Antibody side chains against a putative pterin-4-alpha-carbinolamine dehydratase

A proline-rich loop offers an antibody few polar side chains to hold, leaving mostly nonpolar rings and backbone groups. On this target, a bacterial putative pterin-4-alpha-carbinolamine dehydratase, such a loop lies between helical stretches bearing charged residues, so a binder must reconcile nonpolar packing with nearby charges. All structures and binding effects described here are predicted by computation rather than measured at the bench.

Target sequence: MSDLKNRHCEPPERFPGPMSPADRDAMLKQLHPEWNLDSDQGPISRRLRFGNFHETVGFVNAVAWIANREDHHPDLEVSYNQCVVRFTTHAVNGLTLNDFVCAARIDALLE

Starting antibody Fv: VH: QVQLVQSGAEVKKPGASVKVSCKAFGYTLTDYDLHWVRQAPGQGLEWVGWINPNSGITRYAQKFQGRVTMTRDTSISTAYMELSRLRSDDTAVYYCARFVFVDVDGFDSWGQGTMVTVSS VL: DIQMTQSPSSVSASVGDRVTIACQASQYIDDYFNWYQQRPGKAPQLLIYAADTLQSGVPSRFSGSGSGTDFTLTINSLQPEDFATYYCQQQESLPPTFGGGTKLEIK

Predicted structure:
């Protein structure tokens, strides 16, 4: 049972530092193809488009629900009909499992 | 095939320093974290610390904090562990080990070990 | 730190025997748990990861079980090359910690 969308974010003690490039690339392959790696150390980001502002805000609220439950929060850029979701782990200045778990849970919202 | 090749055995006096090297073959050193683990004669395994060879970020076990420095030279695919102010209880075999997180979460390749003997 | 307690510390057995080695974590670690084999004079080698998954190239006579705090390594039909020391290790939190080892000796 290693499906990312069913995993939970883990406490900081689990991560000595940022994820190595090979592990990061392997994790990224498990996400929706629209997730991008913005730089070597992250963030990972995905742009979502919607029909109207109601749908956009609904998505934002669903993301907030996941983030609050997992205690791991993205940066969001919200406009009338789209949202850019960015995950990174500031404590390690890079990416951890938590960034990919939350990204996978967002992918599951949109299935 | 992945291989980690370490430098040869060292004999040191108390108070000296030692620098052990670990050269990576069969993979790109910066792709995976590297850990150092030691084993005193007849004893179990003890974690010394970790380096991310891509970023250079390190973390050390509390008992070694202030005495150990882990570095790397990516141009020659080599990592280093330097331990200073040596004591007789630092006598051990020192291993480098590659850590793979995704689908393993463990040390999948180990160097052959470097015996460091500290004697007065 | 999470303490890993192995038992027994040593065991004598004959070729063909079945051997079971136990390891207990001081707190819940789910399946963030590995077994290593160390032959005399050699580096440790990863044997089992995620409590029950065999590393590539490891013979099927080895098996791991457990989750949470109690873990078991079983070797069915011992072979001469299996006489070694076995270490458990938790990967749930830093620092990663190892059990004290179980030395498997020929009877």
């Amino acid at each position: 049972m290693s499906d990312l969308k069913n995993r939970h974010c883990e406490p900081p003690e689990r991560f000595p530092g940022p994820m190595s490039p090979a592990d990061r690339d392997a994790m990224l392959k498990q996400l929706h193809p629209e997730w991008n790696l913005d730089s070597d150390q992250g963030p990972i980001s995905r742009r979502l488009r919607f029909g109207n502002f109601h749908e956009t805000v609904g998505f934002v609220n669903a993301v907030a629900w996941i983030a609050n439950r997992e205690d791991h929060h993205p940066d969001l850029e919200v406009s009338y009909n789209q949202c850019v979701v960015r995950f990174t782990t500031h404590a390690v200045n890079g990416l951890t499992l938590n960034d990919f778990v939350c990204a996978a849970r967002i992918d599951a919202l949109l299935e | 095939q992945v291989q980690l090749v370490q430098s040869g055995a060292e004999v040191k006096k108390p108070g000296a320093s030692v620098k052990v090297s670990c050269k990576a073959f069969g993979y790109t050193l910066t792709d995976y974290d590297l850990h150092w683990v030691r084993q005193a004669p007849g004893q179990g395994l003890e974690w010394v610390g970790w380096i991310n060879p891509n970023s250079g970020i390190t973390r050390y076990a509390q008992k070694f904090q202030g005495r150990v420095t882990m570095t790397r030279d990516t141009s020659i695919s080599t990592a280093y562990m330097e331990l200073s102010r040596l004591r007789s209880d630092d006598t051990a075999v020192y291993y480098c080990a590659r850590f793979v997180f995704v689908d393993v979460d463990g040390f999948d390749s180990w160097g052959q070990g470097t015996m460091v003997t500290v004697s007065s | 730190d999470i303490q890993m307690t192995q038992s027994p510390s040593s065991v004598s057995a004959s070729v063909g025997d079945r051997v079971t080695i136990a390891c207990q974590a001081s707190q819940y670690i789910d399946d963030y748990f590995n077994w290593y084999q160390q032959r005399p004079g050699k580096a440790p080698q990863l044997l089992i990861y995620a409590a029950d998954t065999l590393q590539s190239g490891v013979p099927s006579r080895f098996s791991g079980s457990g989750s949470g705090t109690d873990f078991t390594l079983t070797i069915n039909s011992l072979q001469p090359e299996d006489f070694a020391t076995y270490y458990c290790q938790q990967q749930e939190s830093l620092p990663p910690t190892f059990g004290g080892g179980t030395k498997l000796e020929i009877k």

HC and LC mark the antibody's heavy and light chain residues, numbered sequentially along each chain; residues without a chain label belong to the target. Each mutant is made from and compared with the current lead, initially the starting Fv.

1. HC p.Thr30Leu with HC p.Arg59Tyr makes predicted binding weaker. In the current lead, HC Thr30 grazes Pro21, while HC Arg59 in CDR-H2 rests against Pro16. A flexible arginine may fit beside that proline better than a rigid ring does, but the mutant cannot be placed reliably, and either replacement could be responsible.

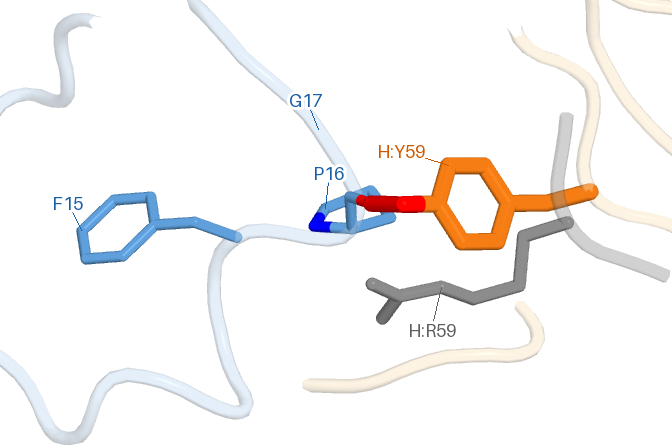
HC p.Arg59Tyr is shown near Phe15, Pro16 and Gly17, with the old side chain gray, the new one orange and target residues blue. Dashes in these pictures mark polar contacts in a single prediction; some don't hold up in repeat predictions, and the text doesn't count them.

2. HC p.Phe101Met with LC p.Tyr32Asp leaves predicted binding about the same. In CDR-H3, methionine keeps phenylalanine's contacts with Met19, Asp23 and Leu97, though not Met27. LC Asp32 gives up the tyrosine's contacts with Arg7, Glu10 and Arg14, and the salt bridge from HC Asp105 to Arg14 disappears. The contacts do not explain why these losses cost so little. Neither replacement is kept.

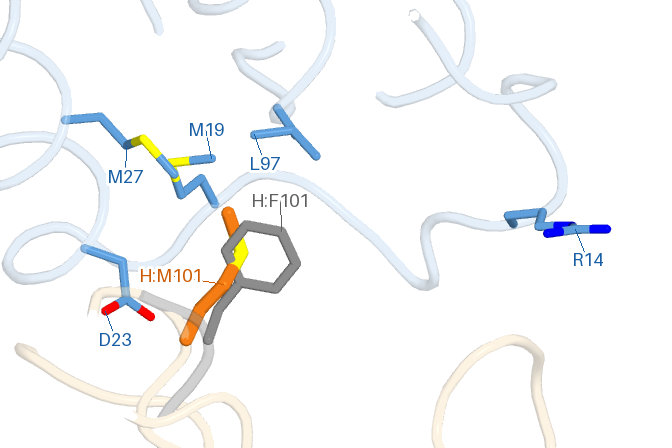
HC p.Phe101Met is shown among Met19, Asp23, Met27 and Leu97.

3. With HC p.Asp31Met and HC p.Val100Asp, predicted binding is weaker. HC Asp31 in CDR-H1 hydrogen-bonds through its backbone to Ser20 and Ala22, and HC Val100 brushes Asp23. A new carboxylate near Asp23 could be repelled, although there is no dependable model of the mutant to check this against.

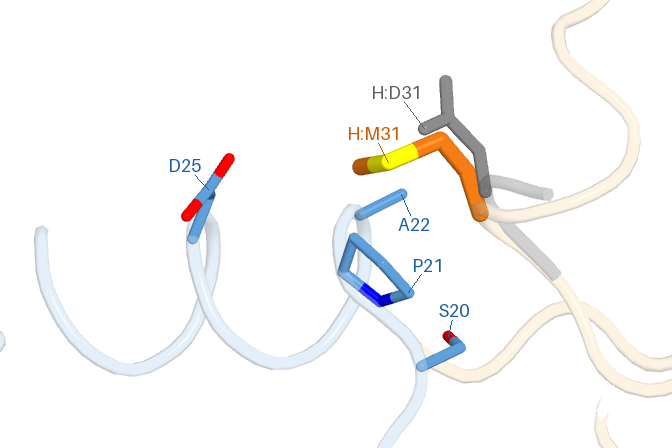
HC p.Asp31Met is overlaid on the current lead's pose beside Ser20, Pro21 and Ala22.

4. Combining HC p.Ser55Asn and HC p.Phe101Ile gives weaker predicted binding. HC Ser55 only skims Pro18 and Gln41, whereas HC Phe101 lies against Met19, Asp23, Met27 and Leu97. Isoleucine branches close to the backbone and may fit this patch less well than phenylalanine or methionine, but the mutant's placement is uncertain.

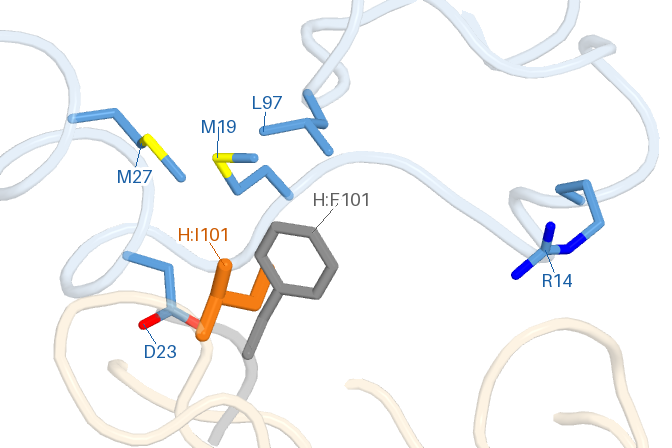
HC p.Phe101Ile appears with Met19, Asp23, Met27 and Leu97.

5. After LC p.Tyr32Phe and LC p.Gln91Leu, predicted binding is essentially unchanged. Without the hydroxyl, LC Phe32 loses the hydrogen bonds to Arg7 and Glu10 but still covers Glu10 and Arg14. LC Leu91 retains the hydrogen bond to Arg14, which comes from its backbone. The hydroxyl seems dispensable here, and the current lead stays.

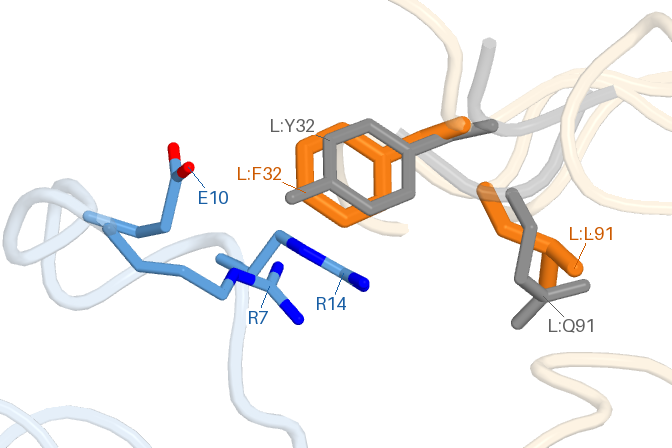
LC p.Tyr32Phe and LC p.Gln91Leu are drawn with Arg7, Glu10 and Arg14.

6. HC p.Trp50His plus LC p.Glu92Asn yields weaker predicted binding. HC Trp50 spreads over Pro16 and Gly17, while LC Glu92 hardly reaches Arg14. The smaller, more polar histidine would probably cover this stretch of loop less well, though no trustworthy pose emerges to show it.

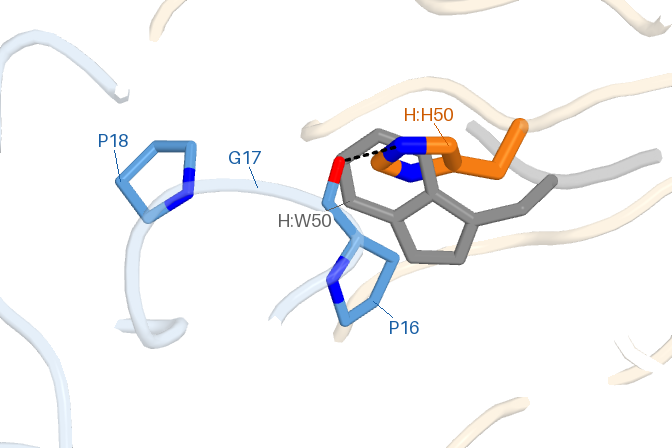
HC p.Trp50His is shown beside Pro16, Gly17 and Pro18.

7. LC p.Tyr32Asp and LC p.Ser93Gly leave predicted binding much as it was. The tyrosine's contacts vanish, and LC Gly93, like the serine, makes only glancing contact. Arg14 loses its salt bridge with HC Asp105 but gains one with LC Glu92, which may compensate, although mutant 2 tolerates LC Asp32 without it. The pair is not carried forward.

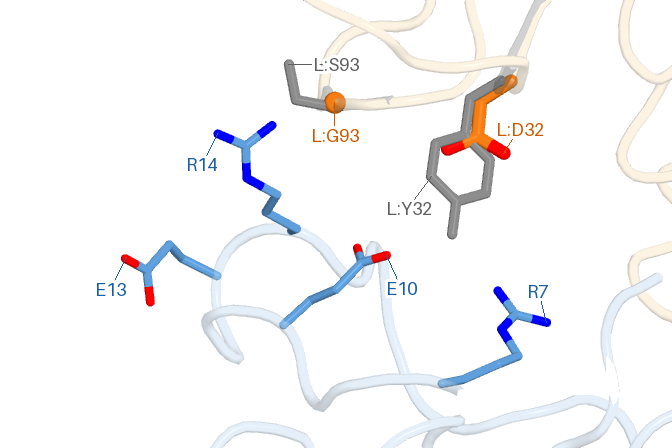
LC p.Tyr32Asp and LC p.Ser93Gly appear with Arg7, Glu10, Glu13 and Arg14.

8. For HC p.Tyr32Phe with LC p.Ser93Pro, predicted binding is weaker. HC Tyr32 leans on Ala22, and LC Ser93 sits at the fringe of Glu13 and Arg14. The mutant has no reliable pose, so the missing hydroxyl and a CDR-L3 backbone constrained by proline both remain possible causes.

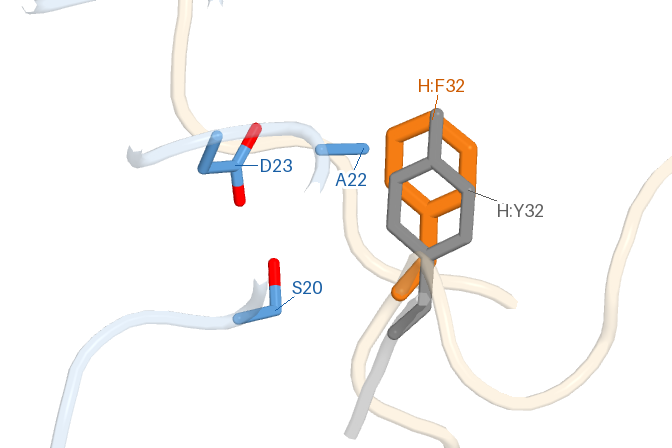
HC p.Tyr32Phe is drawn near Ser20, Ala22 and Asp23.

9. HC p.Asp33Gln together with LC p.Ser93Tyr makes predicted binding far weaker. HC Asp33 only grazes Pro18 and Ser20, and LC Ser93 is similarly marginal, so their contacts do not explain so large a loss. The bulkier side chains might crowd neighbouring loops, but their positions cannot be modelled with confidence.

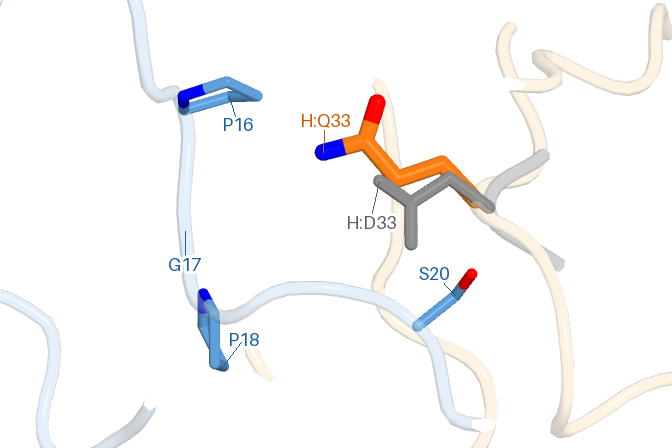
HC p.Asp33Gln is overlaid on the current lead's pose near Pro16, Gly17, Pro18 and Ser20.

10. With LC p.Gln91Leu and LC p.Pro96Trp, predicted binding is stronger. LC Pro96 in CDR-L3 has no lasting target contact, whereas tryptophan reaches Pro16. LC Leu91 here loses the backbone hydrogen bond to Arg14. Aromatic faces pair well with proline rings, making tryptophan the likelier contributor, though it is not tested alone. Both replacements enter the current lead.

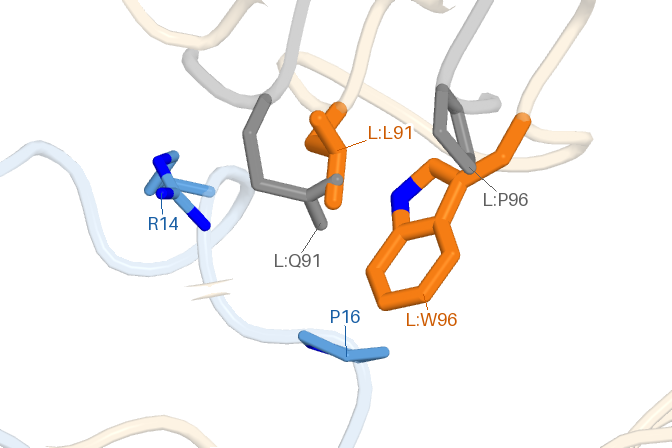
LC p.Gln91Leu and LC p.Pro96Trp are shown with Arg14 and Pro16.

11. HC p.Asn52Tyr plus LC p.Phe33Leu makes predicted binding far stronger. In the current lead, HC Asn52 merely brushes Pro18; tyrosine lies along Pro18, Met19, Ser20 and Pro21 and hydrogen-bonds to the Met19 backbone. LC position 33 has no steady target contact either way, and HC Asn54 loses its hydrogen bond to Asp40. The broader loop coverage plausibly explains the gain, although an indirect effect of LC Leu33 is possible. Both are kept.

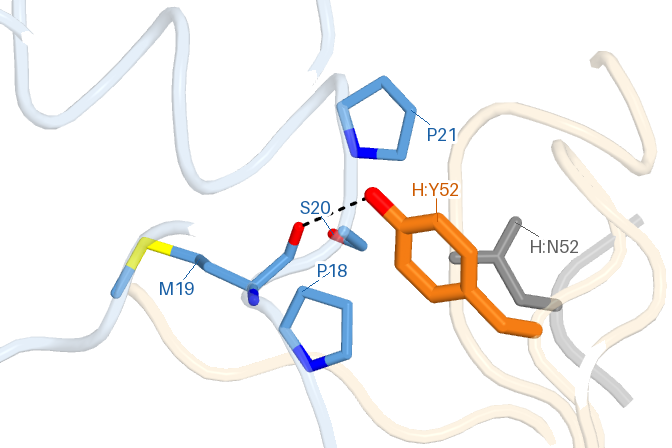
HC p.Asn52Tyr appears beside Pro18, Met19, Ser20 and Pro21.

12. Pairing HC p.Asn54Ser with LC p.Leu91Gln gives stronger predicted binding. The shorter HC Ser54 largely withdraws from Pro21, while the restored LC Gln91 regains its backbone hydrogen bond to Arg14. That bond may help, or serine may leave more room for HC Tyr52. This mutant becomes the current lead.

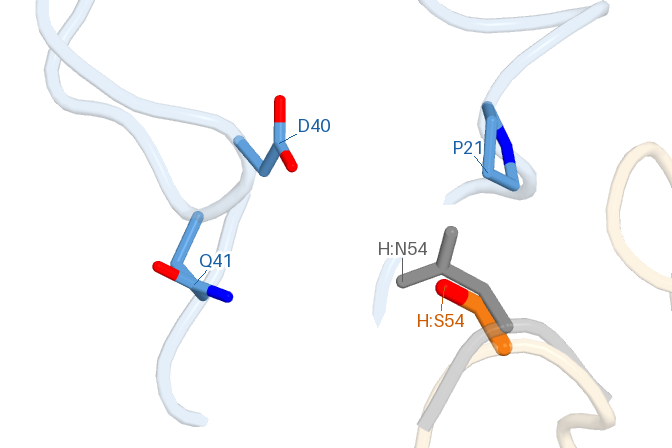
HC p.Asn54Ser is drawn with Pro21, Asp40 and Gln41.

13. HC p.Phe101Leu and HC p.Gly106Ala produce no clear change in predicted binding. Leucine keeps the contacts with Met19 and Asp23, including the backbone hydrogen bond, and trades Met1 and Leu97 for Met27. HC position 106 makes no stable contact before or after. The patch apparently does not require an aromatic ring, and the current lead stands.

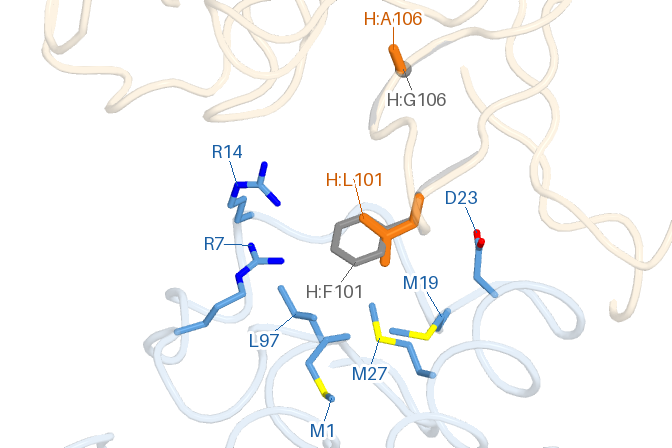
HC p.Phe101Leu and HC p.Gly106Ala appear with Met1, Met19, Asp23, Met27 and Leu97.

14. With HC p.Tyr52Asp and HC p.Val100Gly, predicted binding is far weaker. A short, charged aspartate is unlikely to reproduce tyrosine's coverage of Pro18 through Pro21. HC Val100 scarcely meets Asp23, but glycine could loosen CDR-H3. Both explanations are tentative because the mutant's binding geometry is unresolved.

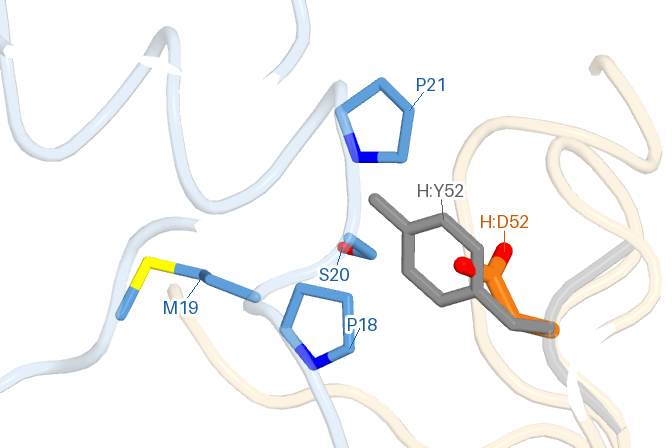
HC p.Tyr52Asp is overlaid on the current lead's pose beside Pro18 through Pro21.

15. HC p.Asp31Met with LC p.Tyr32Gln results in weaker predicted binding. HC Met31 preserves the backbone hydrogen bonds and adds contact with Pro21, but neighbouring HC Tyr32 leaves Asp23. LC Gln32 hydrogen-bonds to Arg14 yet lets go of Glu10, which now lies close to LC Glu92. Repulsion between these carboxylates, along with the lost packing, may outweigh the gains.

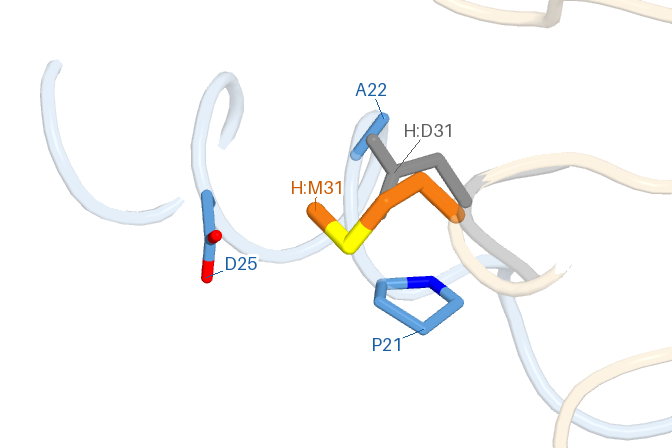
HC p.Asp31Met is shown near Pro21, Ala22 and Asp25.

16. After HC p.Tyr32Met and LC p.Gln91Thr, predicted binding is far weaker. HC Tyr32 sits against Ala22 and Asp23, whereas methionine only skims Ser20 and Ala22. Packing also disappears between HC Asp31 and Ala22 and between HC Phe101 and Asp23. LC Thr91 keeps the backbone hydrogen bond to Arg14, so the more likely cause is loss of a ring that braces its neighbours against the helix.

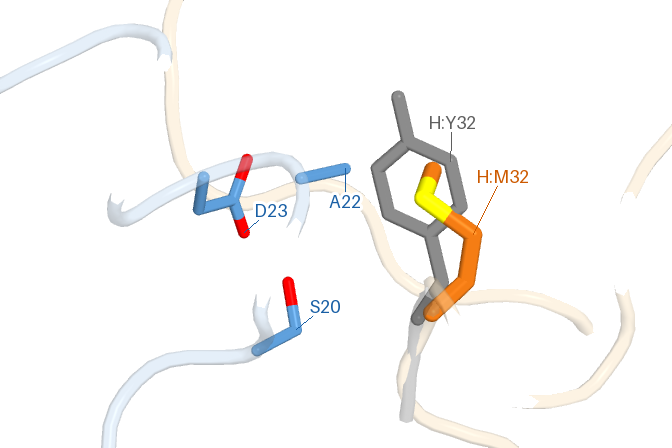
HC p.Tyr32Met is drawn beside Ser20, Ala22 and Asp23.

The best design overall is mutant 12, whose predicted binding is far stronger than that of the starting Fv. It carries HC p.Asn52Tyr, HC p.Asn54Ser, LC p.Phe33Leu and LC p.Pro96Trp.

Final sequence: VH: QVQLVQSGAEVKKPGASVKVSCKAFGYTLTDYDLHWVRQAPGQGLEWVGWIYPSSGITRYAQKFQGRVTMTRDTSISTAYMELSRLRSDDTAVYYCARFVFVDVDGFDSWGQGTMVTVSS VL: DIQMTQSPSSVSASVGDRVTIACQASQYIDDYLNWYQQRPGKAPQLLIYAADTLQSGVPSRFSGSGSGTDFTLTINSLQPEDFATYYCQQQESLPWTFGGGTKLEIK

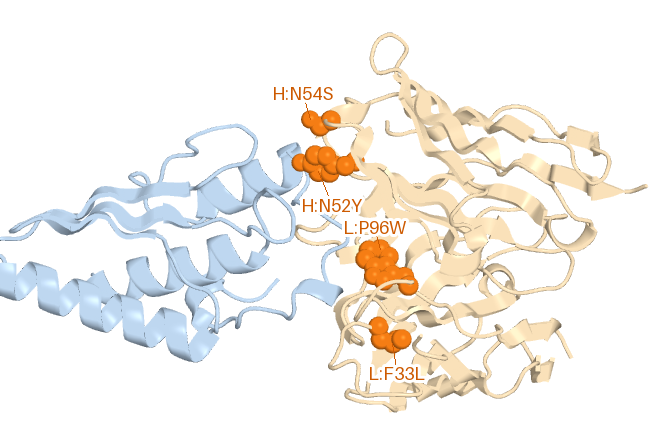
The whole final complex shows the target in pale blue, the binder in pale orange and side chains that differ from the start as orange spheres.

The predictions favor large aromatic side chains along the proline-rich loop: HC Trp50 and LC Trp96 at Pro16, supported by HC Arg59 and LC Leu94, and HC Tyr52 across Pro18 through Pro21. At the adjoining helix, they favor tyrosine at HC position 32 and a hydrophobic side chain at HC position 101, where phenylalanine, methionine and leucine appear comparable. Backbone hydrogen bonds from HC Asp31, HC Phe101, HC Val102 and LC Gln91 accompany this packing. LC Tyr32 and the HC Asp105 salt bridge to Arg14 seem more negotiable.

Because replacements come in pairs, the cautions are provisional. The predictions argue against shrinking or removing the rings at HC positions 32, 50 and 52, against methionine at HC position 31 or isoleucine at HC position 101, and against bringing carboxylates close to the target's Glu10 or Asp23.